The binder covers a largely helical surface on cytochrome c oxidase assembly factor 6 from Pezizomycotina. This surface runs from a charged patch, past a cluster of aromatic rings, and along a helix where polar side chains give way to leucine and methionine. The binder is an 83-residue minibinder with two helices.

Target sequence: MGLLSYLGLTSSTPPPPKTTAPDRSERAKCWESRDLFFTCLDKHDILDSIKDSELANKNCGSELKLFDRDCASSWVEYFKKRRVQEHKKAKLLEQMEAEGGQPLNAVAVAADQISKK

Starting binder: DEEDEEDGEKERDLRRLKRLFKMGEFLFMIMMSLQFAVQRAEKEFRRNPSEEIERKIRRLRRIIRILQRKLLELAEEQAEYMA

Predicted structure:
């Protein structure tokens, strides 16, 4: 206990549980439920479960309930949106390879105009 | 309230992931548009060769390589956060 303990500067060391993020085990459960839901969406050829929410609920409702239970709603929304964007990126890369590498003219024009400003 | 503090931490982590995702989306779209600009410039060079067009193509390709590296770094950061 040094002089700092005597002054009370070191006696209030925070409990160690804050550095062992308790949401790590919650994340693993959330990830598992997410993957089960997205696997169900793949089986039913549903990409965008936000726009096609009725179809997703009809075909994958039980998986969706577990996903909603195991993840906070903001995380559920994030993963649903991320899935759609990752699919779009994969499609664009496939198109670029098939067409010799340049699939989007409108996007190229927009970026070129931003760089001129 | 412990629940309020824990929700704040989860919201902060998710906000960081959303920001990284949005930045990656933005940089990817810029990279794709530069790829199309290169394609257009290459077509124009074949019809009307010039040093100016050739320099533009080299500059665009250099920027594309920089963006590809940044996109890889963003993907690695997101993966570490989500591990």
């Amino acid at each position: 206990m040094g002089l700092l303990s005597y002054l009370g500067l070191t006696s209030s060391t925070p409990p160690p549980p804050k550095t062992t993020a308790p949401d790590r085990s919650e994340r693993a459960k959330c990830w598992e439920s997410r993957d089960l839901f997205f696997t169900c969406l793949d089986k039913h050829d549903i990409l965008d479960s936000i726009k096609d929410s009725e179809l997703a609920n009809k075909n994958c409702g039980s998986e969706l309930k577990l996903f909603d239970r195991d993840c906070a709603s903001s995380w559920v929304e994030y993963f649903k949106k991320r899935r759609v964007q990752e699919h779009k990126k994969a499609k664009l890369l496939e198109q670029m390879e098939a067409e010799g590498g340049q699939p989007l003219n409108a996007v190229a024009v927009a970026a070129d105009q931003i760089s001129k400003k | 309230d412990e629940e309020d503090e824990e929700d704040g931490e989860k919201e902060r982590d998710l906000r960081r992931l959303k920001r990284l995702f949005k930045m990656g989306e933005f940089l990817f779209m810029i990279m794709m548009s530069l790829q199309f600009a290169v394609q257009r410039a290459e077509k124009e060079f074949r019809r009307n060769p010039s040093e100016e067009i050739e320099r533009k193509i080299r500059r665009l390709r250099r920027i594309i390589r920089i963006l590809q590296r940044k996109l890889l770094e963003l993907a690695e950061e997101q993966a570490e956060y989500m591990a």

All structures and changes in binding described here are computational predictions, not laboratory measurements. Each step alters the working design, the best binder so far, and is judged against it.

## Step 1: M82H

M82H is expected to hurt greatly. Near the end of helix 2, binder M82 rests against target F79 and hydrogen-bonds through its backbone to target W31. With histidine, the binder has no reliable placement. A rigid, polar ring may fit this aromatic patch less well than flexible methionine.

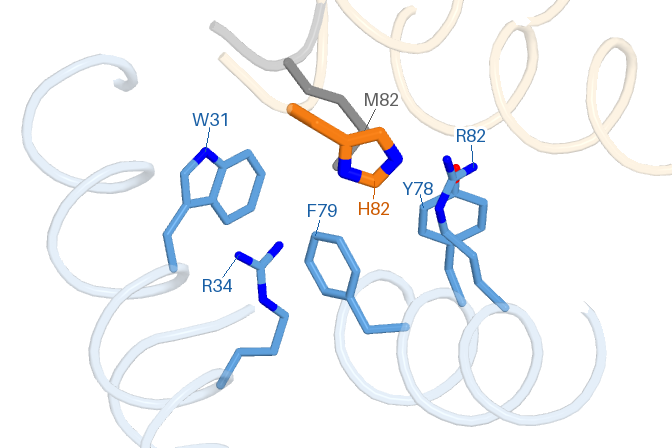
M82H overlaid on the earlier pose, with the old side chain gray, the new one orange, and target W31, F79 and R82 blue. In every panel, a dashed line is a polar contact in that particular model; only those that persist from model to model count as bonds in the text.

## Step 2: L14E + A37Q

L14E + A37Q ranks far worse. In helix 1, binder L14 lies against target S74, W75 and Y78, while binder A37 has no consistent partner. The variant's pose is uncertain. Placing a charge against the aromatic rings is the likelier cause, though neither substitution is tested alone.

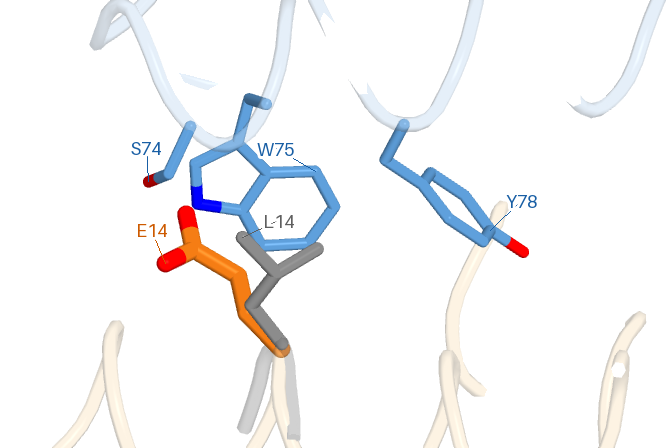
L14E on the earlier pose, beside target S74, W75 and Y78.

## Step 3: F21Y

Predicted affinity increases with F21Y, which enters the working design. Binder F21 touches target Y78, R82 and Q85. In a shifted pose, tyrosine lies along target R82, Q85 and E86 and hydrogen-bonds to E86, while binder M32 gains contact with target L93. The hydroxyl seems to suit this polar stretch, adding a bond while preserving the ring.

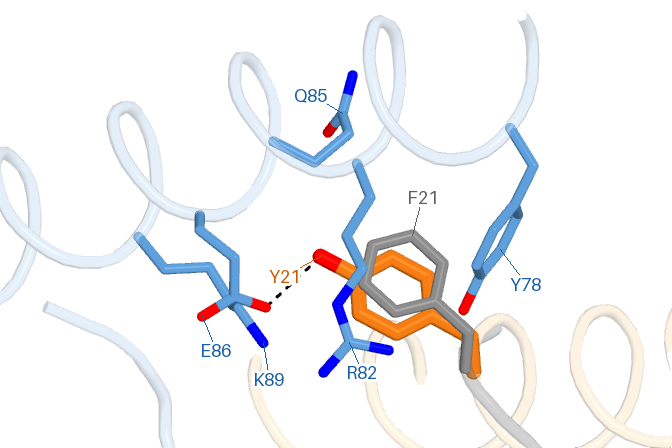
F21Y near target Y78, R82, Q85 and E86, with the old binder overlaid on the new pose.

## Step 4: E11I

E11I ranks worse. Binder E11, in helix 1, only grazes target S74, and isoleucine finds no lasting contact as the pose shifts. So small a difference in contacts does not explain the decline.

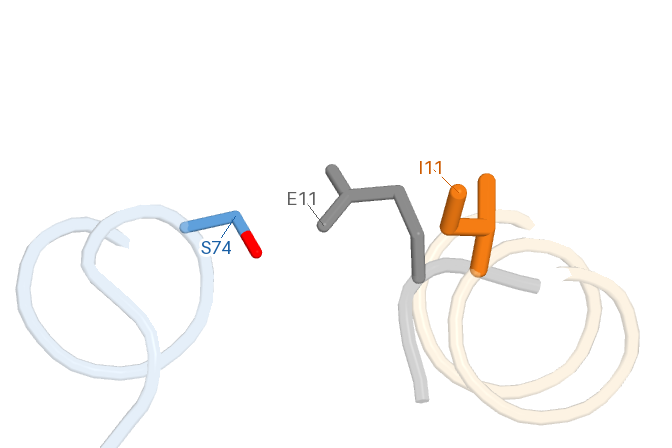
E11I beside target S74.

## Step 5: A83M

A83M leaves predicted affinity about unchanged and is not kept. The binder's terminal alanine brushes target R24 and W31; after a shift, methionine brushes target P16 and W31. The larger side chain apparently finds nowhere to settle.

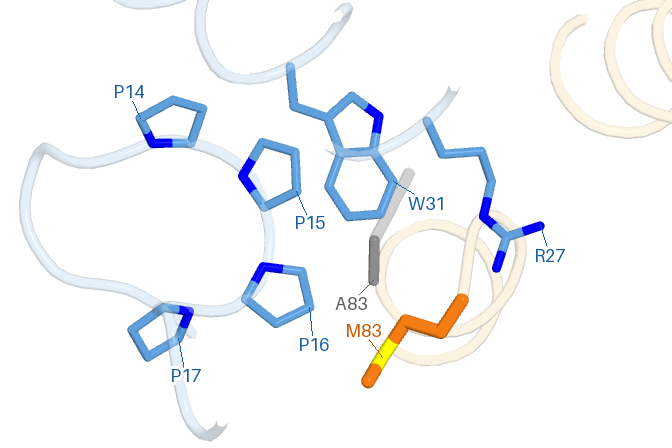
A83M near target P16, R27 and W31.

## Step 6: F36V + Y81D

With F36V + Y81D, predicted affinity decreases sharply. Binder F36 in helix 1 leans on target M96, and the backbone of binder Y81 in helix 2 bonds to target R27. The variant cannot be placed with confidence. Two large rings disappear at opposite ends of the interface, and either loss, or the new charge, could be responsible.

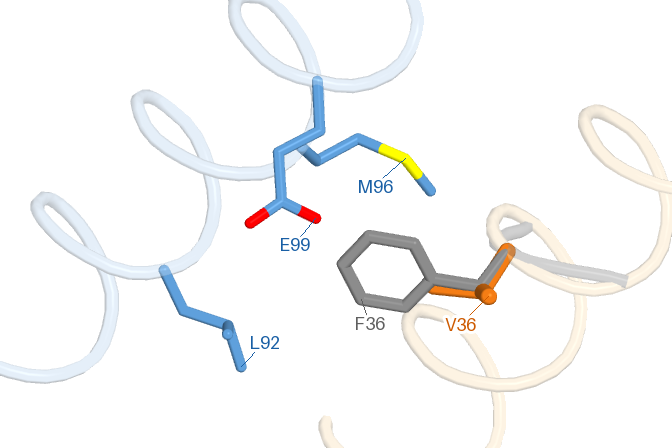
F36V on the earlier pose, near target L92, M96 and E99.

## Step 7: D13S + E25Q

The pair D13S + E25Q is expected to hurt badly. In helix 1, binder D13 forms a salt bridge with target R27, and binder E25 lies against target K89. Without these two acids, no dependable pose emerges. Serine cannot replace the salt bridge, but its share of the loss is unknown.

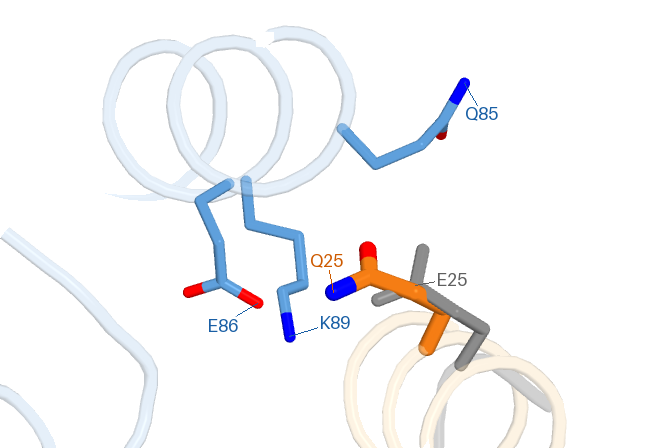
E25Q on the earlier pose, near target Q85, E86 and K89.

## Step 8: E25N

E25N ranks better and joins F21Y in the working design. Where glutamate simply rests on target K89, asparagine hydrogen-bonds to it and touches target Q85 in an adjusted pose. A short, well-placed amide appears more useful here than a negative charge.

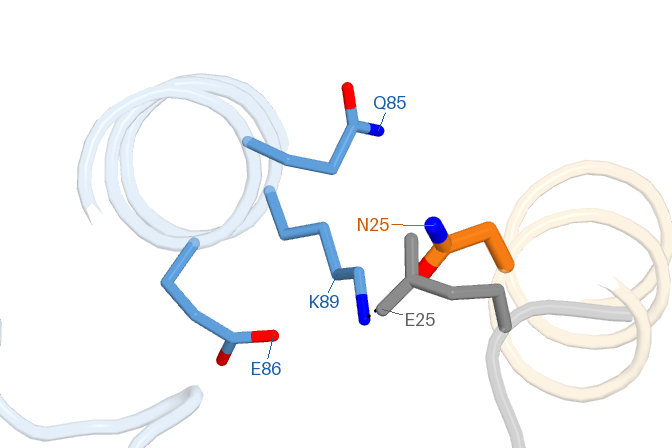
E25N beside target Q85, E86 and K89.

## Step 9: Y21S

Y21S decreases predicted affinity. Binder Y21 covers target R82, Q85 and E86, hydrogen-bonding to E86 and the R82 backbone. Serine instead bonds to target Y78. As the pose moves, binder M82 gains target R82, but binder N25 loses target Q85 and binder Y81 loses its bond to target R27. A hydroxyl without the ring's reach and surface seems insufficient.

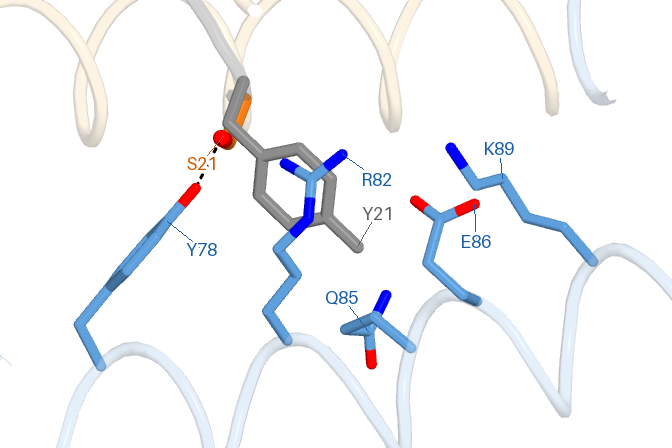
Y21S among target Y78, R82, Q85 and E86.

## Step 10: M31W

M31W ranks about the same and is set aside. Binder M31 in helix 1 has no regular partner, whereas tryptophan reaches target L93 and M96 in a shifted pose. The added nonpolar contact brings no predicted benefit, and the contacts do not show why.

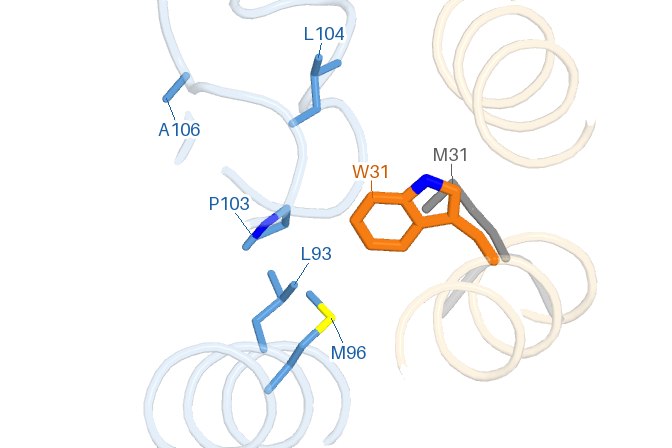
M31W near target L93, M96 and L104.

## Step 11: F28Y + R65T

F28Y + R65T ranks much worse. Binder F28 sits against target Y6, K89 and L93, while binder R65 in helix 2 makes no persistent contact. The variant's placement is unresolved. A hydroxyl may be unwelcome beside target L93, or threonine may weaken the binder's helix; the pair cannot separate these explanations.

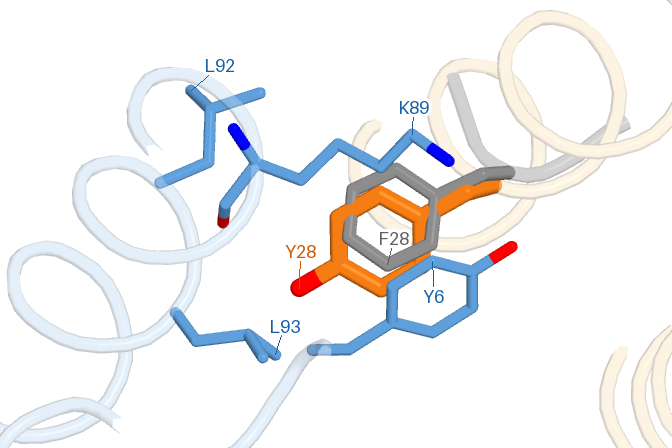
F28Y on the earlier pose, among target Y6, K89, L92 and L93.

## Step 12: Y21D

Y21D is expected to hurt. In a shifted pose, aspartate touches and hydrogen-bonds to target Y78 and forms a salt bridge with target R82, while binder F28 gains target L92. Tyrosine's contacts with target Q85 and E86 are gone, however. As with serine, new polar bonds apparently fail to make up for the ring.

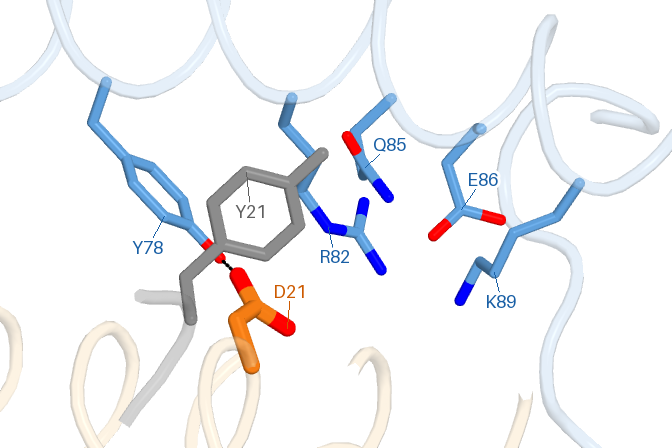
Y21D among target Y78, R82, Q85 and E86.

## Step 13: K10Y + F36L

Predicted affinity decreases steeply with K10Y + F36L. Binder K10 forms a salt bridge with target E26, and binder F36 now lies on target Q95 and M96. No trustworthy pose remains after the substitutions. The lost charge, the lost phenyl ring, or both may matter.

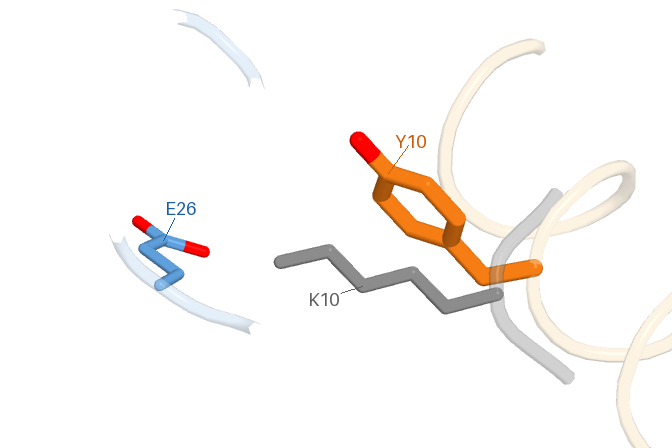
K10Y on the earlier pose, beside target E26.

## Step 14: F36Q

F36Q alone ranks far worse. The ring's contacts with target Q95 and M96 vanish, glutamine finds no stable partner, and the binder adopts a different pose. This suggests that binder F36 is a nonpolar anchor, consistent with the paired substitutions that put valine or leucine here.

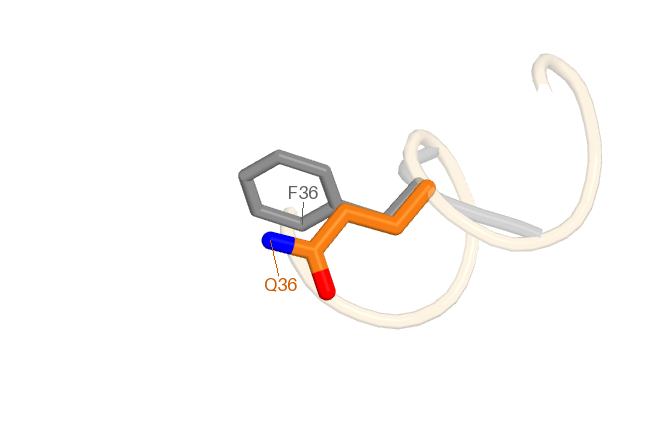
F36Q with the old binder overlaid on the new pose and no target residue near enough to draw.

## Step 15: Y81V

Y81V is expected to help, and the working design takes it up. The pose shifts, but binder residue 81 keeps its hydrogen bond to target R27. That bond comes from the backbone and so needs no ring. This may explain why valine is tolerated, though not why it is preferred.

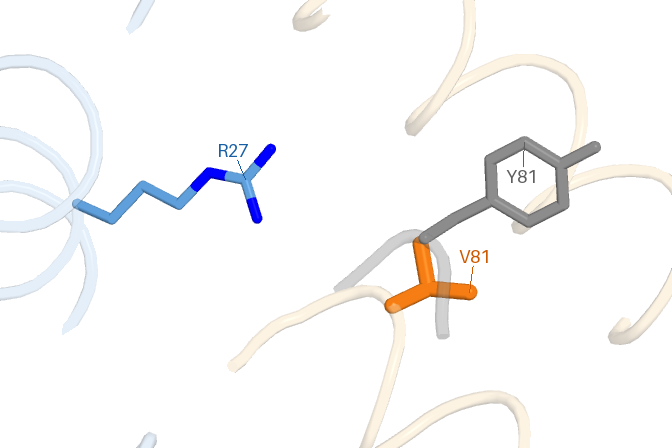
Y81V beside target R27.

## Step 16: E9K + Q39E

A large decrease in predicted affinity follows E9K + Q39E. In helix 1, binder E9 sits near the like charge of target D23, while binder Q39 bonds to the backbone of target M96 and touches target G100. The variant docks differently: its lysine has no regular partner, and its glutamate pairs with target K117. Seemingly better charge matching may count for little when the original arrangement is lost, although neither substitution can be singled out.

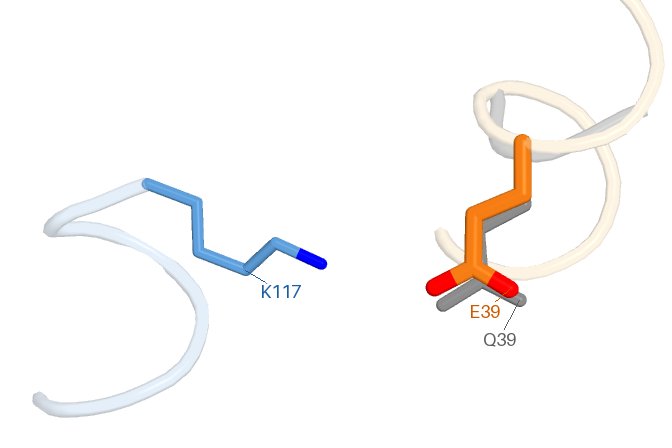
Q39E beside target K117, with the old binder overlaid on the new pose.

## Step 17: L17W

L17W is expected to hurt considerably. Binder L17 fits against target W75 and Y78. Tryptophan leaves W75, touches target Y78 and K117, and hydrogen-bonds to Y78. The shifted binder gains contacts elsewhere, including target K88 and I114, but binder E11, D13 and L14 lose their respective links to target S74, R27 and Y78. The bulky ring probably displaces this part of helix 1.

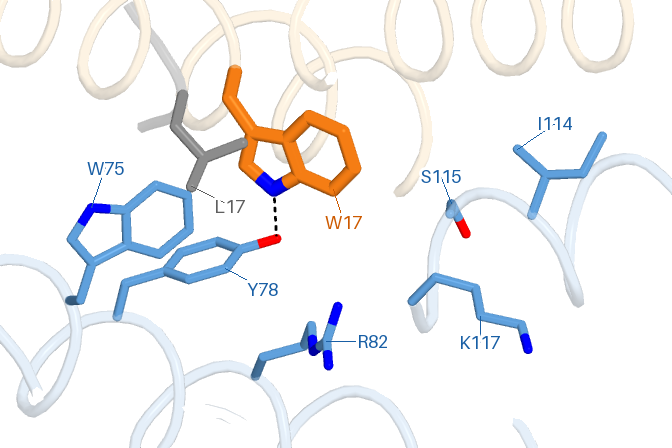
L17W among target W75, Y78, I114 and K117.

## Step 18: G24E + Q39I

G24E + Q39I increases predicted affinity, and both substitutions are carried forward. Binder G24 has no steady partner, whereas glutamate forms a salt bridge with target K89, despite the nearby negative charge of target E86. Binder I39 trades glutamine's contacts with target M96 and G100 for one with G101 in the target's loop. The pose shifts, bringing binder F36 against target E99 and letting binder Q78 hydrogen-bond to target R82. Either substitution, or both, could supply the gain.

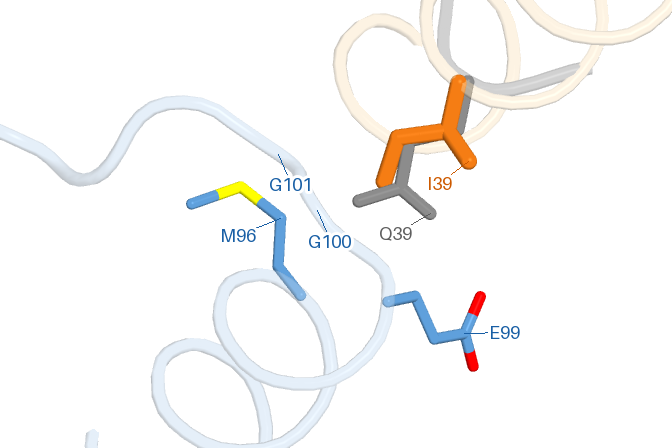
Q39I near target M96, E99, G100 and G101, with the old binder overlaid on the new pose.

## Step 19: L17K + K18Y

L17K + K18Y ranks far worse. Both binder positions still touch target Y78, but position 17 loses target W75. The shifted binder picks up target A21 and K88, while binder D13 and V81 lose their bonds to target R27, and binder Q78 its bond to target R82. The resemblance to L17W suggests that leucine's fit matters, though K18Y may contribute.

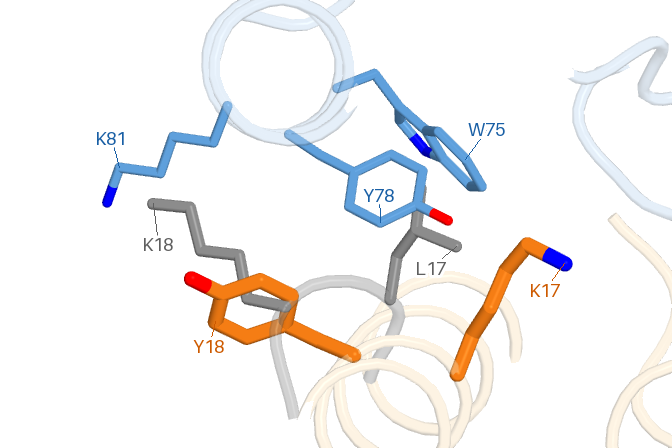
L17K + K18Y beside target W75, Y78 and K81.

## What the predictions favor

The best design carries F21Y + G24E + E25N + Q39I + Y81V. It ranks far better than the start, and its interface is predicted with confidence.

Final binder: DEEDEEDGEKERDLRRLKRLYKMENFLFMIMMSLQFAVIRAEKEFRRNPSEEIERKIRRLRRIIRILQRKLLELAEEQAEVMA

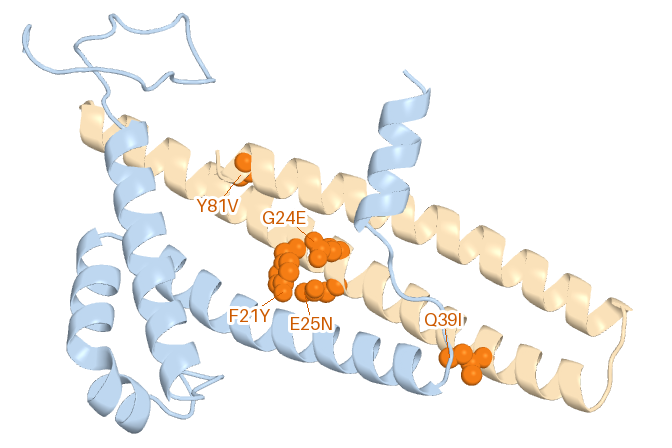
The final complex, with the target pale blue, the binder pale orange, and side chains that differ from the start as orange spheres.

The predictions favor a long helix whose chemistry tracks the target surface. At the charged end, binder K10 and D13 complement target E26 and R27, although neither is tested alone. The target's aromatic cluster suits medium-sized nonpolar side chains: leucine at binder positions 14 and 17, and methionine at 82. Along the polar stretch from target R82 to K89, the preferred binder residues are tyrosine at 21 and asparagine at 25. Farther on, binder F28, M32 and F36 cover the patch around target L93 and M96, with the clearest evidence for F36. Binder V81 is favored over tyrosine, and binder E24 and I39 are favored as a pair.

The models argue against a bulky ring at binder position 17, small polar residues at 21, glutamine at 36 and histidine at 82. Paired substitutions also caution against charge at binder positions 14 and 17. New contacts alone are no assurance of higher predicted affinity, especially when they come at the expense of those with target R27, W75 or M96.